# An antibody interface with methionine–tRNA ligase

Target, methionine–tRNA ligase from the Patescibacteria group (possibly one domain): MSDTITFADFKKLDFRVGKIIKAENIEDAESLMRLKVDFGELGKRTILSGIKKWYQPKDLKGKNFVFVVNLEPKKMMGEESQGMILAAEDESSENCVLLAPESDIAPGTRVH

Starting antibody Fv: VH: EVTLKESGPALVKPTQTLTLTCTFSGFPLSFFFDEFGWIRQPPGKALEWLANIYGHNDKAYNPSLKNRLTISKDTSKNQVVLTMTNMDPVDTATYYCARTEWWETEVWGQGTMVTVSS VL: DIQMTQSPSSLSASVGDRVTITCLASEDIDNYVAWYQQKPGKAPKLLIYANDKLQSGVPSRFSGSGSGTDYTLTISSLQPEDFATYYCQQDDDTYWTFGGGTKVEIK

In silico complex, binder last:
Amino acid sequence: MSDTITFADFKKLDFRVGKIIKAENIEDAESLMRLKVDFGELGKRTILSGIKKWYQPKDLKGKNFVFVVNLEPKKMMGEESQGMILAAEDESSENCVLLAPESDIAPGTRVH
Amino acid sequence: EVTLKESGPALVKPTQTLTLTCTFSGFPLSFFFDEFGWIRQPPGKALEWLANIYGHNDKAYNPSLKNRLTISKDTSKNQVVLTMTNMDPVDTATYYCARTEWWETEVWGQGTMVTVSS
Amino acid sequence: DIQMTQSPSSLSASVGDRVTITCLASEDIDNYVAWYQQKPGKAPKLLIYANDKLQSGVPSRFSGSGSGTDYTLTISSLQPEDFATYYCQQDDDTYWTFGGGTKVEIK
């Protein structure tokens, strides 16, 4: 499966709570959705995620989720993605569930 | 370490459909974050990209060939499959599969030679 | 569709020479370019990604530079093992476009 990492390696990851302020299906994409995400003091970012099969934009708008924000940007279908939303997905891809804070908390809050 | 191996017929007749399979072996870090592509190279010629599969089944195809290509992923078999219809002798080439993780090393298969002739 | 125009198509140089290979994109690709080395009978090997980031295990004599539409691979001191064909690639992770290749021959 995966190798063991040190705590110092784990601390390199910057996980944050983000509030989705807008979500849109990308017309020509089979799975990609465009998310506009508010991270408080870190500002707003565009993040692309392949969750269209399990979520509609209306299901996401106004809600908090967990993101990693210090990945190198990636370009997908001509658009740049500035992070990644965290999800739990089973091996069959029948279920994909986004990770969210248990209760309300400010956008941009660091996750440990 | 992850390795990729292409498999499929070495000889195809004109007009037939080619099906190539890329099987990865090793212990992948995360299949769900991987992007896979197919690239071909006619003898003595440049690399030509054919198709990618990324995310949760999003696909992109070389526009000049898109009507002939289908790419798919079978997670239960650790395979990526390319289908190319209406093969012609000009499609004779070495076909490679390749894999990229988000920030990690790109990996290529060794390639498989496909000859299209009567 | 992004086109990648690579030049020269071939070159000859001596061991120790500085070698420069150029790739022009048909539109601004914002540093999303990769460079590959391919030796006869082998699969391509990634050298440089994201314009100027050296792949692990690649000698530091290889470097990438450029911006906008103009990108360059430089070999600062050519070695005998650098005899190969080099390709640039526009690297949108969802689809790829390769340059035509540059064959580097050692005198």

Binder residues are marked HC (heavy chain) or LC (light chain) and numbered sequentially along each chain. Unmarked residues belong to the target.

The site had two main parts. CDR-H2 met the E30–L32 loop and nearby G50, W54 and E89, while CDR-H1, CDR-H3 and the light chain surrounded L71–E80, a stretch containing K74, K75, M76 and M77. All structures and binding effects were computed, and none was tested experimentally.

## The lysine pair and the E30 loop

Design 1 combined HC S30N, LC Y32W and LC T94A. HC S30 had no stable contact, LC Y32 touched K75 and hydrogen-bonded to E80, and LC T94 touched M76 and M77, bonding to the latter's backbone. Predicted affinity rose, making this the running best. LC W32 spread across P73, K74, K75 and E80, LC A94 touched only M77, and LC D92 gained a salt bridge to K75. The broader ring may have outweighed the lost hydrogen bonds, though its effect was not isolated.

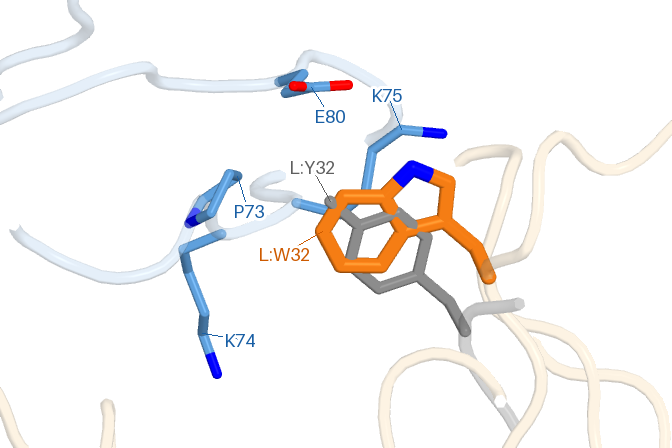
LC Y32W beside P73, K74, K75 and E80, with the old side chain gray, the new one orange and target residues blue. Only one of the repeated predictions is pictured each time, with dashes for its possible hydrogen bonds; some don't hold up in repeat predictions, and the text doesn't count them.

Design 2 introduced HC E35S, HC D58E and LC Y49E. HC E35 had paired with K74, LC Y49 had hydrogen-bonded to E72, and HC D58 had bonded to the E30–L32 backbone and the S31 side chain. The design was predicted to bind far worse, and no reliable pose emerged. A longer acid may fit that loop poorly, but the other substitutions also removed polar partners.

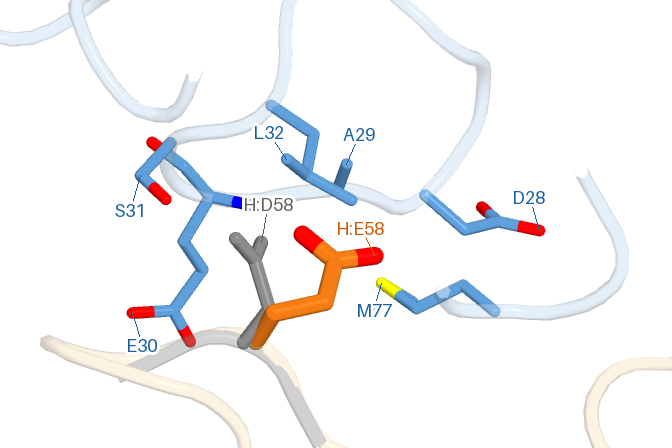
HC D58E overlaid on the earlier pose, near E30, S31 and L32.

Design 3 carried HC H56R, HC W102G and LC D93S. HC H56 had touched W54 and hydrogen-bonded to E89 and the G50 backbone, HC W102 had rested against K74 and M76, and LC D93 had grazed G78. Predicted affinity was essentially unchanged, so design 1 stayed. HC R56 kept the G50 bond and formed a salt bridge with E89, while HC G102 bonded to K74 through its backbone, possibly offsetting the missing ring.

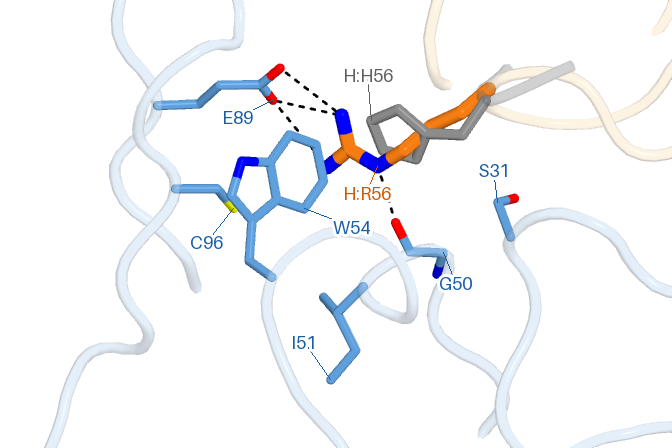
HC H56R among S31, G50, W54 and E89.

Design 4 paired HC D58S with LC W32M, replacing the acid at the E30 loop and the ring over P73–K75. These were expected to reduce affinity sharply. The complex could not be modeled confidently, but serine lacks the charge that suits backbone NH groups, and methionine offers no flat packing face.

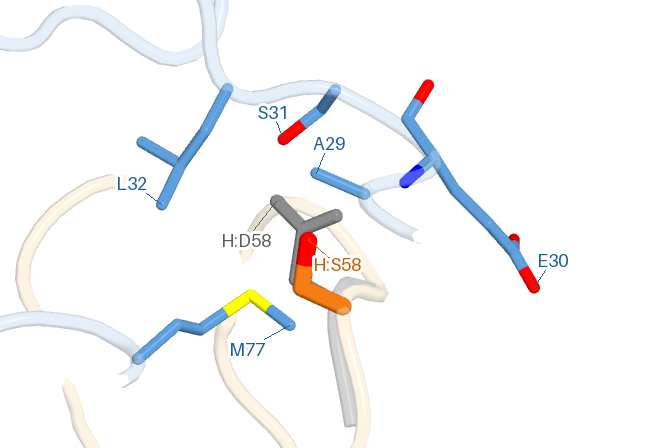
HC D58S overlaid on the earlier pose, beside E30, S31 and L32.

In design 5, HC E101D shortened a residue that brushed K74, and LC D92G replaced the salt-bridge partner of K75. Predicted binding held about level, and neither was kept. LC G92 retained the backbone bond to K75, HC D101 made no lasting contact, and HC W103 reached M84. The salt bridge therefore seemed dispensable here.

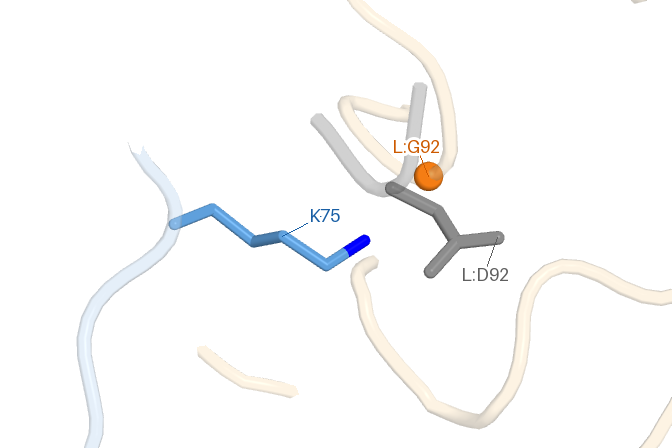
LC D92G next to K75.

Design 6 used HC E35D and LC W32Y, shortening the acid paired with K74 and restoring tyrosine over P73–K75. Predicted affinity fell steeply, leaving no dependable pose. Since tyrosine had been accommodated at the start, the shorter acid was a plausible cause, though the smaller ring may have contributed.

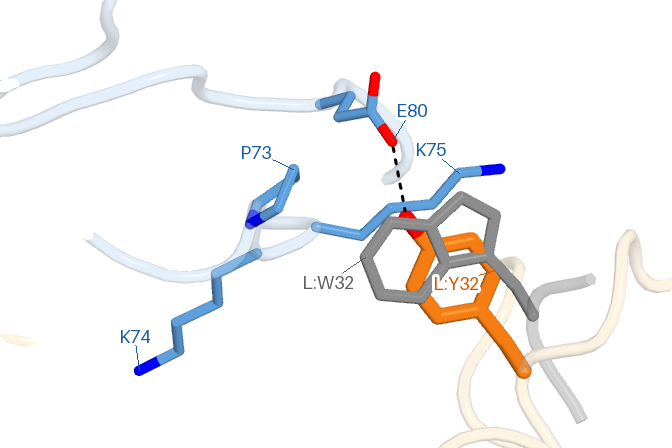
LC W32Y against P73, K74, K75 and E80.

## Around G50 and the methionine pair

Design 7 joined HC F36I, at a position without stable target contact, to LC D93S, at the fringe near G78. It was predicted to bind far better and became the running best. Neither new residue added contacts, but HC F32 left E89 to settle against L32, L48 and S49. Because LC D93S had also appeared in the neutral design 3, HC F36I may have helped by repositioning CDR-H1, although neither was tested alone.

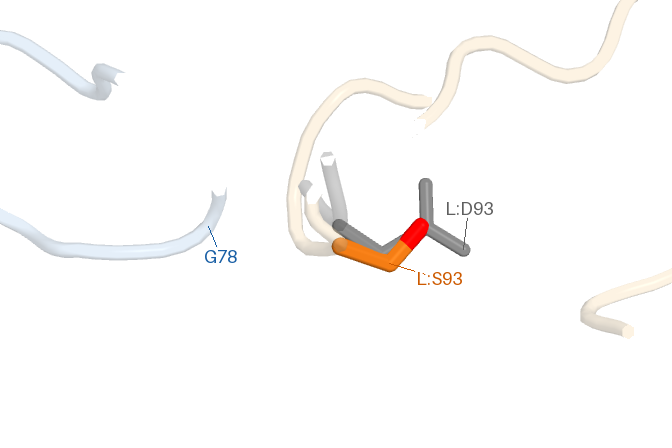
LC D93S near G78.

Design 8 made HC H56K and HC T100D. The histidine had bonded to G50 and E89, whereas the threonine had no persistent partner. The pair was expected to hurt binding badly. Without a trustworthy pose, losing the histidine could not be separated from adding a charge to CDR-H3.

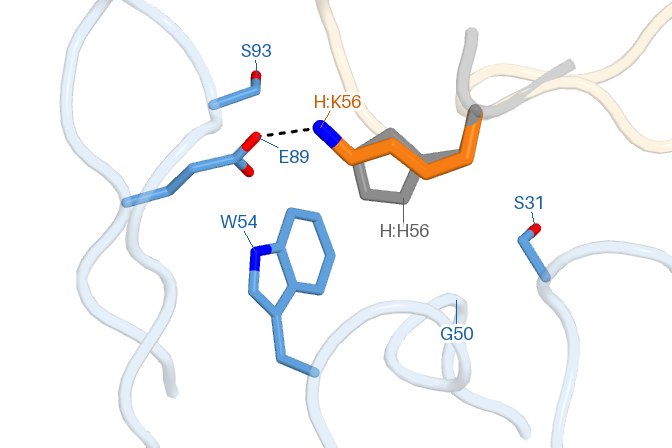
HC H56K with S31, G50, W54 and E89.

Design 9 brought together HC F33Q, HC D58T and LC K53R, whose original residues met K74 and M84, the E30 loop, and E72, respectively. Predicted affinity dropped greatly, and the binder's placement was uncertain. Losing either aromatic packing or the loop-binding carboxylate could have been responsible.

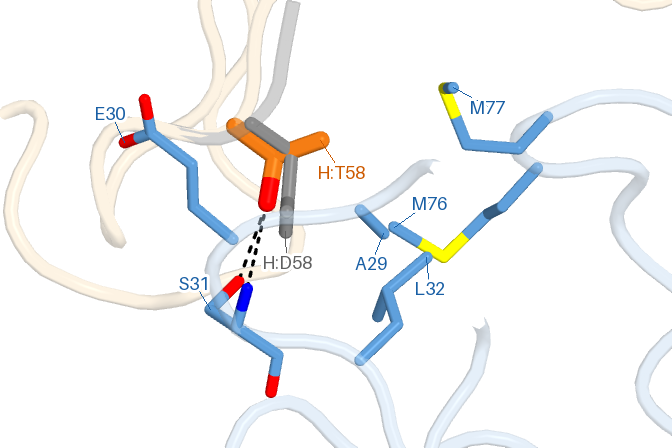
HC D58T near E30, S31, L32, M76 and M77.

## K75 and the G50–E89 patch

Design 10 combined HC T105L, which replaced a residue without lasting contacts, and LC D92N, which neutralized the partner of K75. It was predicted to bind much worse. LC N92 still hydrogen-bonded to K75, but HC H56 lost its G50 and E89 bonds and its W54 packing. That indirect disturbance may have mattered, though the contacts did not reveal its origin.

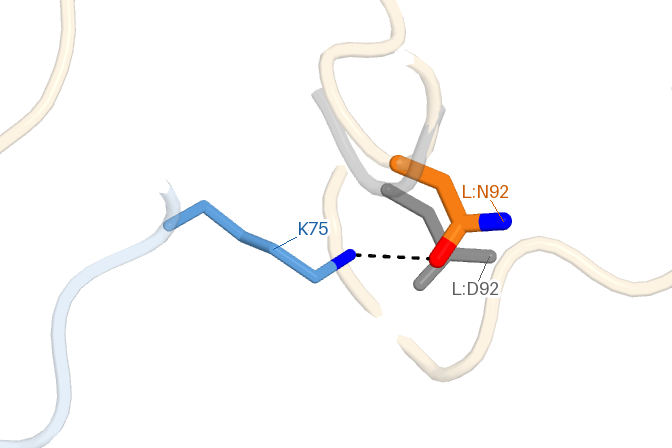
LC D92N beside K75.

Design 11 put HC H56K alongside LC D92N, altering the partners of G50, E89 and K75. A large fall in predicted affinity followed. LC N92 hydrogen-bonded to K75 and HC K56 formed a salt bridge with E89, but the G50 bond disappeared, as did the bridge from HC K59 to E30. Arginine had preserved the G50 bond in design 3, suggesting that positive charge alone was insufficient.

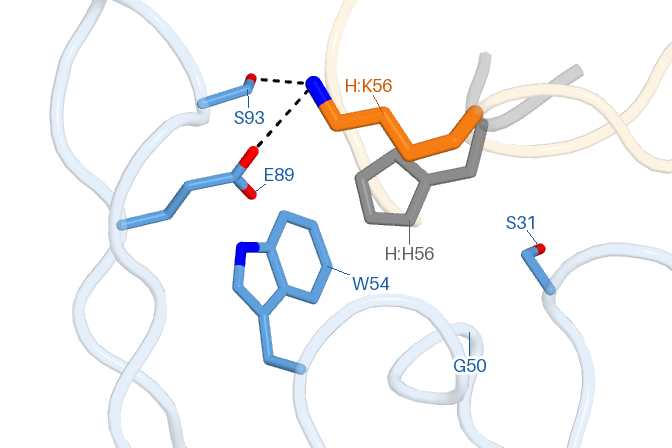
HC H56K amid S31, G50, W54 and E89.

Design 12 coupled HC H56K, again at the G50 contact, with LC D91Y, where aspartate had only skimmed K75. This was expected to reduce affinity. LC Y91 lay against K75 and HC K56 paired with E89, but the G50 bond was absent and HC F32 left L32, L48 and S49. Those losses probably outweighed the gains.

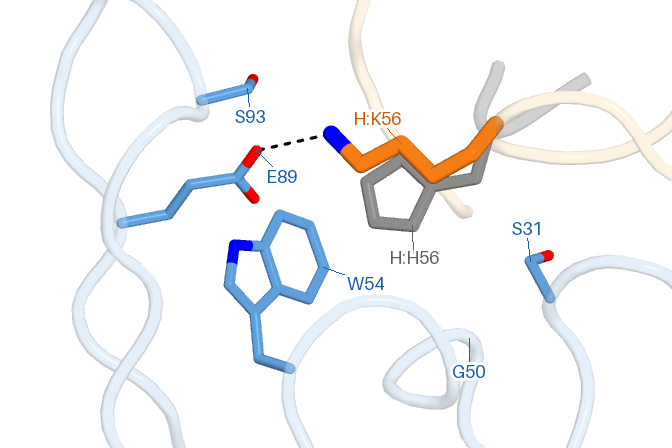
HC H56K near G50, W54 and E89.

## The E30 loop and the E72–M77 stretch

Design 13 introduced HC Y54V and HC D58H. Both original residues had touched M76 and M77, and the aspartate also held the E30 loop. Predicted binding was far weaker, with no convincing pose. Valine may have been too small to cover the methionines, and histidine poorly suited to the loop.

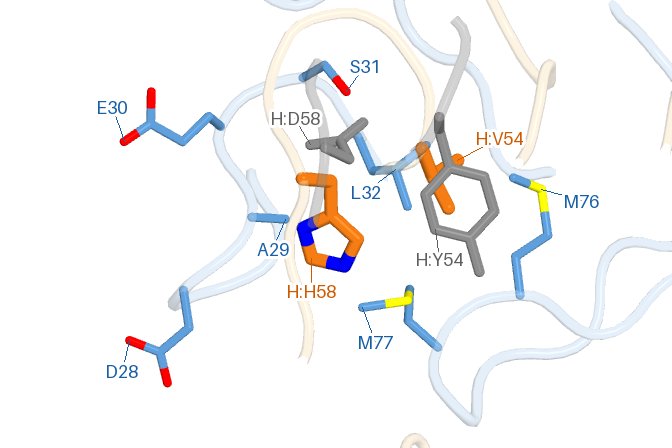
HC D58H and HC Y54V with E30, S31, L32, M76 and M77.

Design 14 contained HC N57K, LC W32G and LC Y49N, replacing partners of E30, P73–K75 and E72, respectively. Together they were expected to hurt affinity severely. New contacts could not be assigned reliably, but removing both aromatic rings probably cost substantial packing.

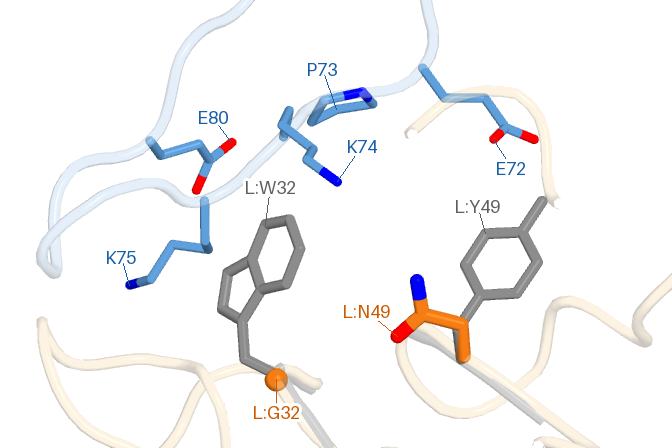
LC W32G and LC Y49N overlaid on the earlier pose, near E72–K75 and E80.

## CDR-L3 and the heavy-chain loops

Design 15 paired LC D91Y with LC D92N, replacing one aspartate that brushed K75 and another that formed a salt bridge with it. The combination was expected to enhance affinity and became the running best. LC Y91 packed against K75 while LC N92 hydrogen-bonded to it, plausibly suiting both the lysine's hydrocarbon stem and its polar groups. Each had appeared in designs predicted to bind worse, so the accompanying substitutions seemed to matter.

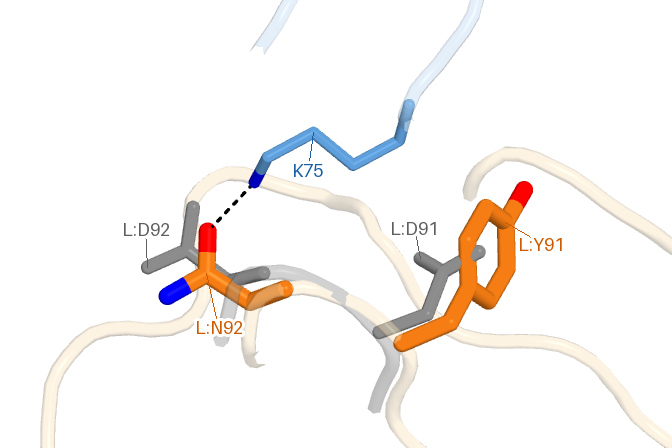
LC D91Y and LC D92N around K75.

Design 16 added HC F31H and HC H56K. The phenylalanine had no stable contact, while the histidine still bonded to G50 and E89. Predicted affinity fell sharply. HC H31 found no steady partner, and HC K56 engaged E89 and the target's S93 but missed G50. That loss, along with the broken bridge from HC K59 to E30, offered a likely explanation.

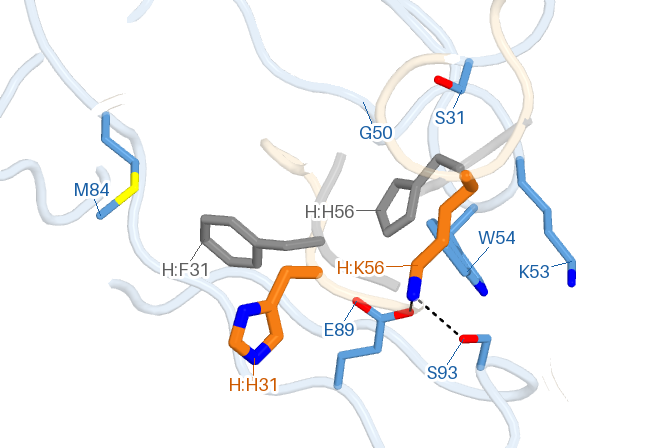
HC H56K and HC F31H with target residues G50, W54, E89 and S93.

## What the target wants from a binder

Design 15 was the best overall and was predicted to bind far better than the start. It carried HC S30N, HC F36I, LC Y32W, LC D91Y, LC D92N, LC D93S and LC T94A.

Final sequences: VH: EVTLKESGPALVKPTQTLTLTCTFSGFPLNFFFDEIGWIRQPPGKALEWLANIYGHNDKAYNPSLKNRLTISKDTSKNQVVLTMTNMDPVDTATYYCARTEWWETEVWGQGTMVTVSS VL: DIQMTQSPSSLSASVGDRVTITCLASEDIDNWVAWYQQKPGKAPKLLIYANDKLQSGVPSRFSGSGSGTDYTLTISSLQPEDFATYYCQQYNSAYWTFGGGTKVEIK

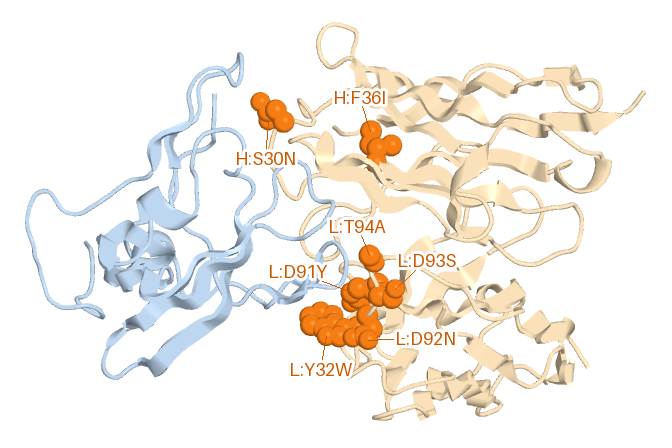
The final complex, with the target pale blue, the binder pale orange and side chains that differ from the start as orange spheres.

The predictions favored polar side chains that reached the target's backbone: HC D58 at E30–L32, supported by HC N57 and HC K59 at E30, and HC H56 at G50, where arginine also appeared tolerable. They favored aromatic packing from HC F32 near L48, HC F33 at M84, HC Y54 over the methionine pair, and LC W32 and LC Y91 at K75, where neutral LC N92 supplied hydrogen bonds.

The predictions argued against replacing HC D58, shortening HC E35, shrinking LC W32 or introducing HC H56K. Because substitutions always came in groups, these preferences remained inferences, but backbone bonds and aromatic packing seemed more valuable than simply matching opposite charges.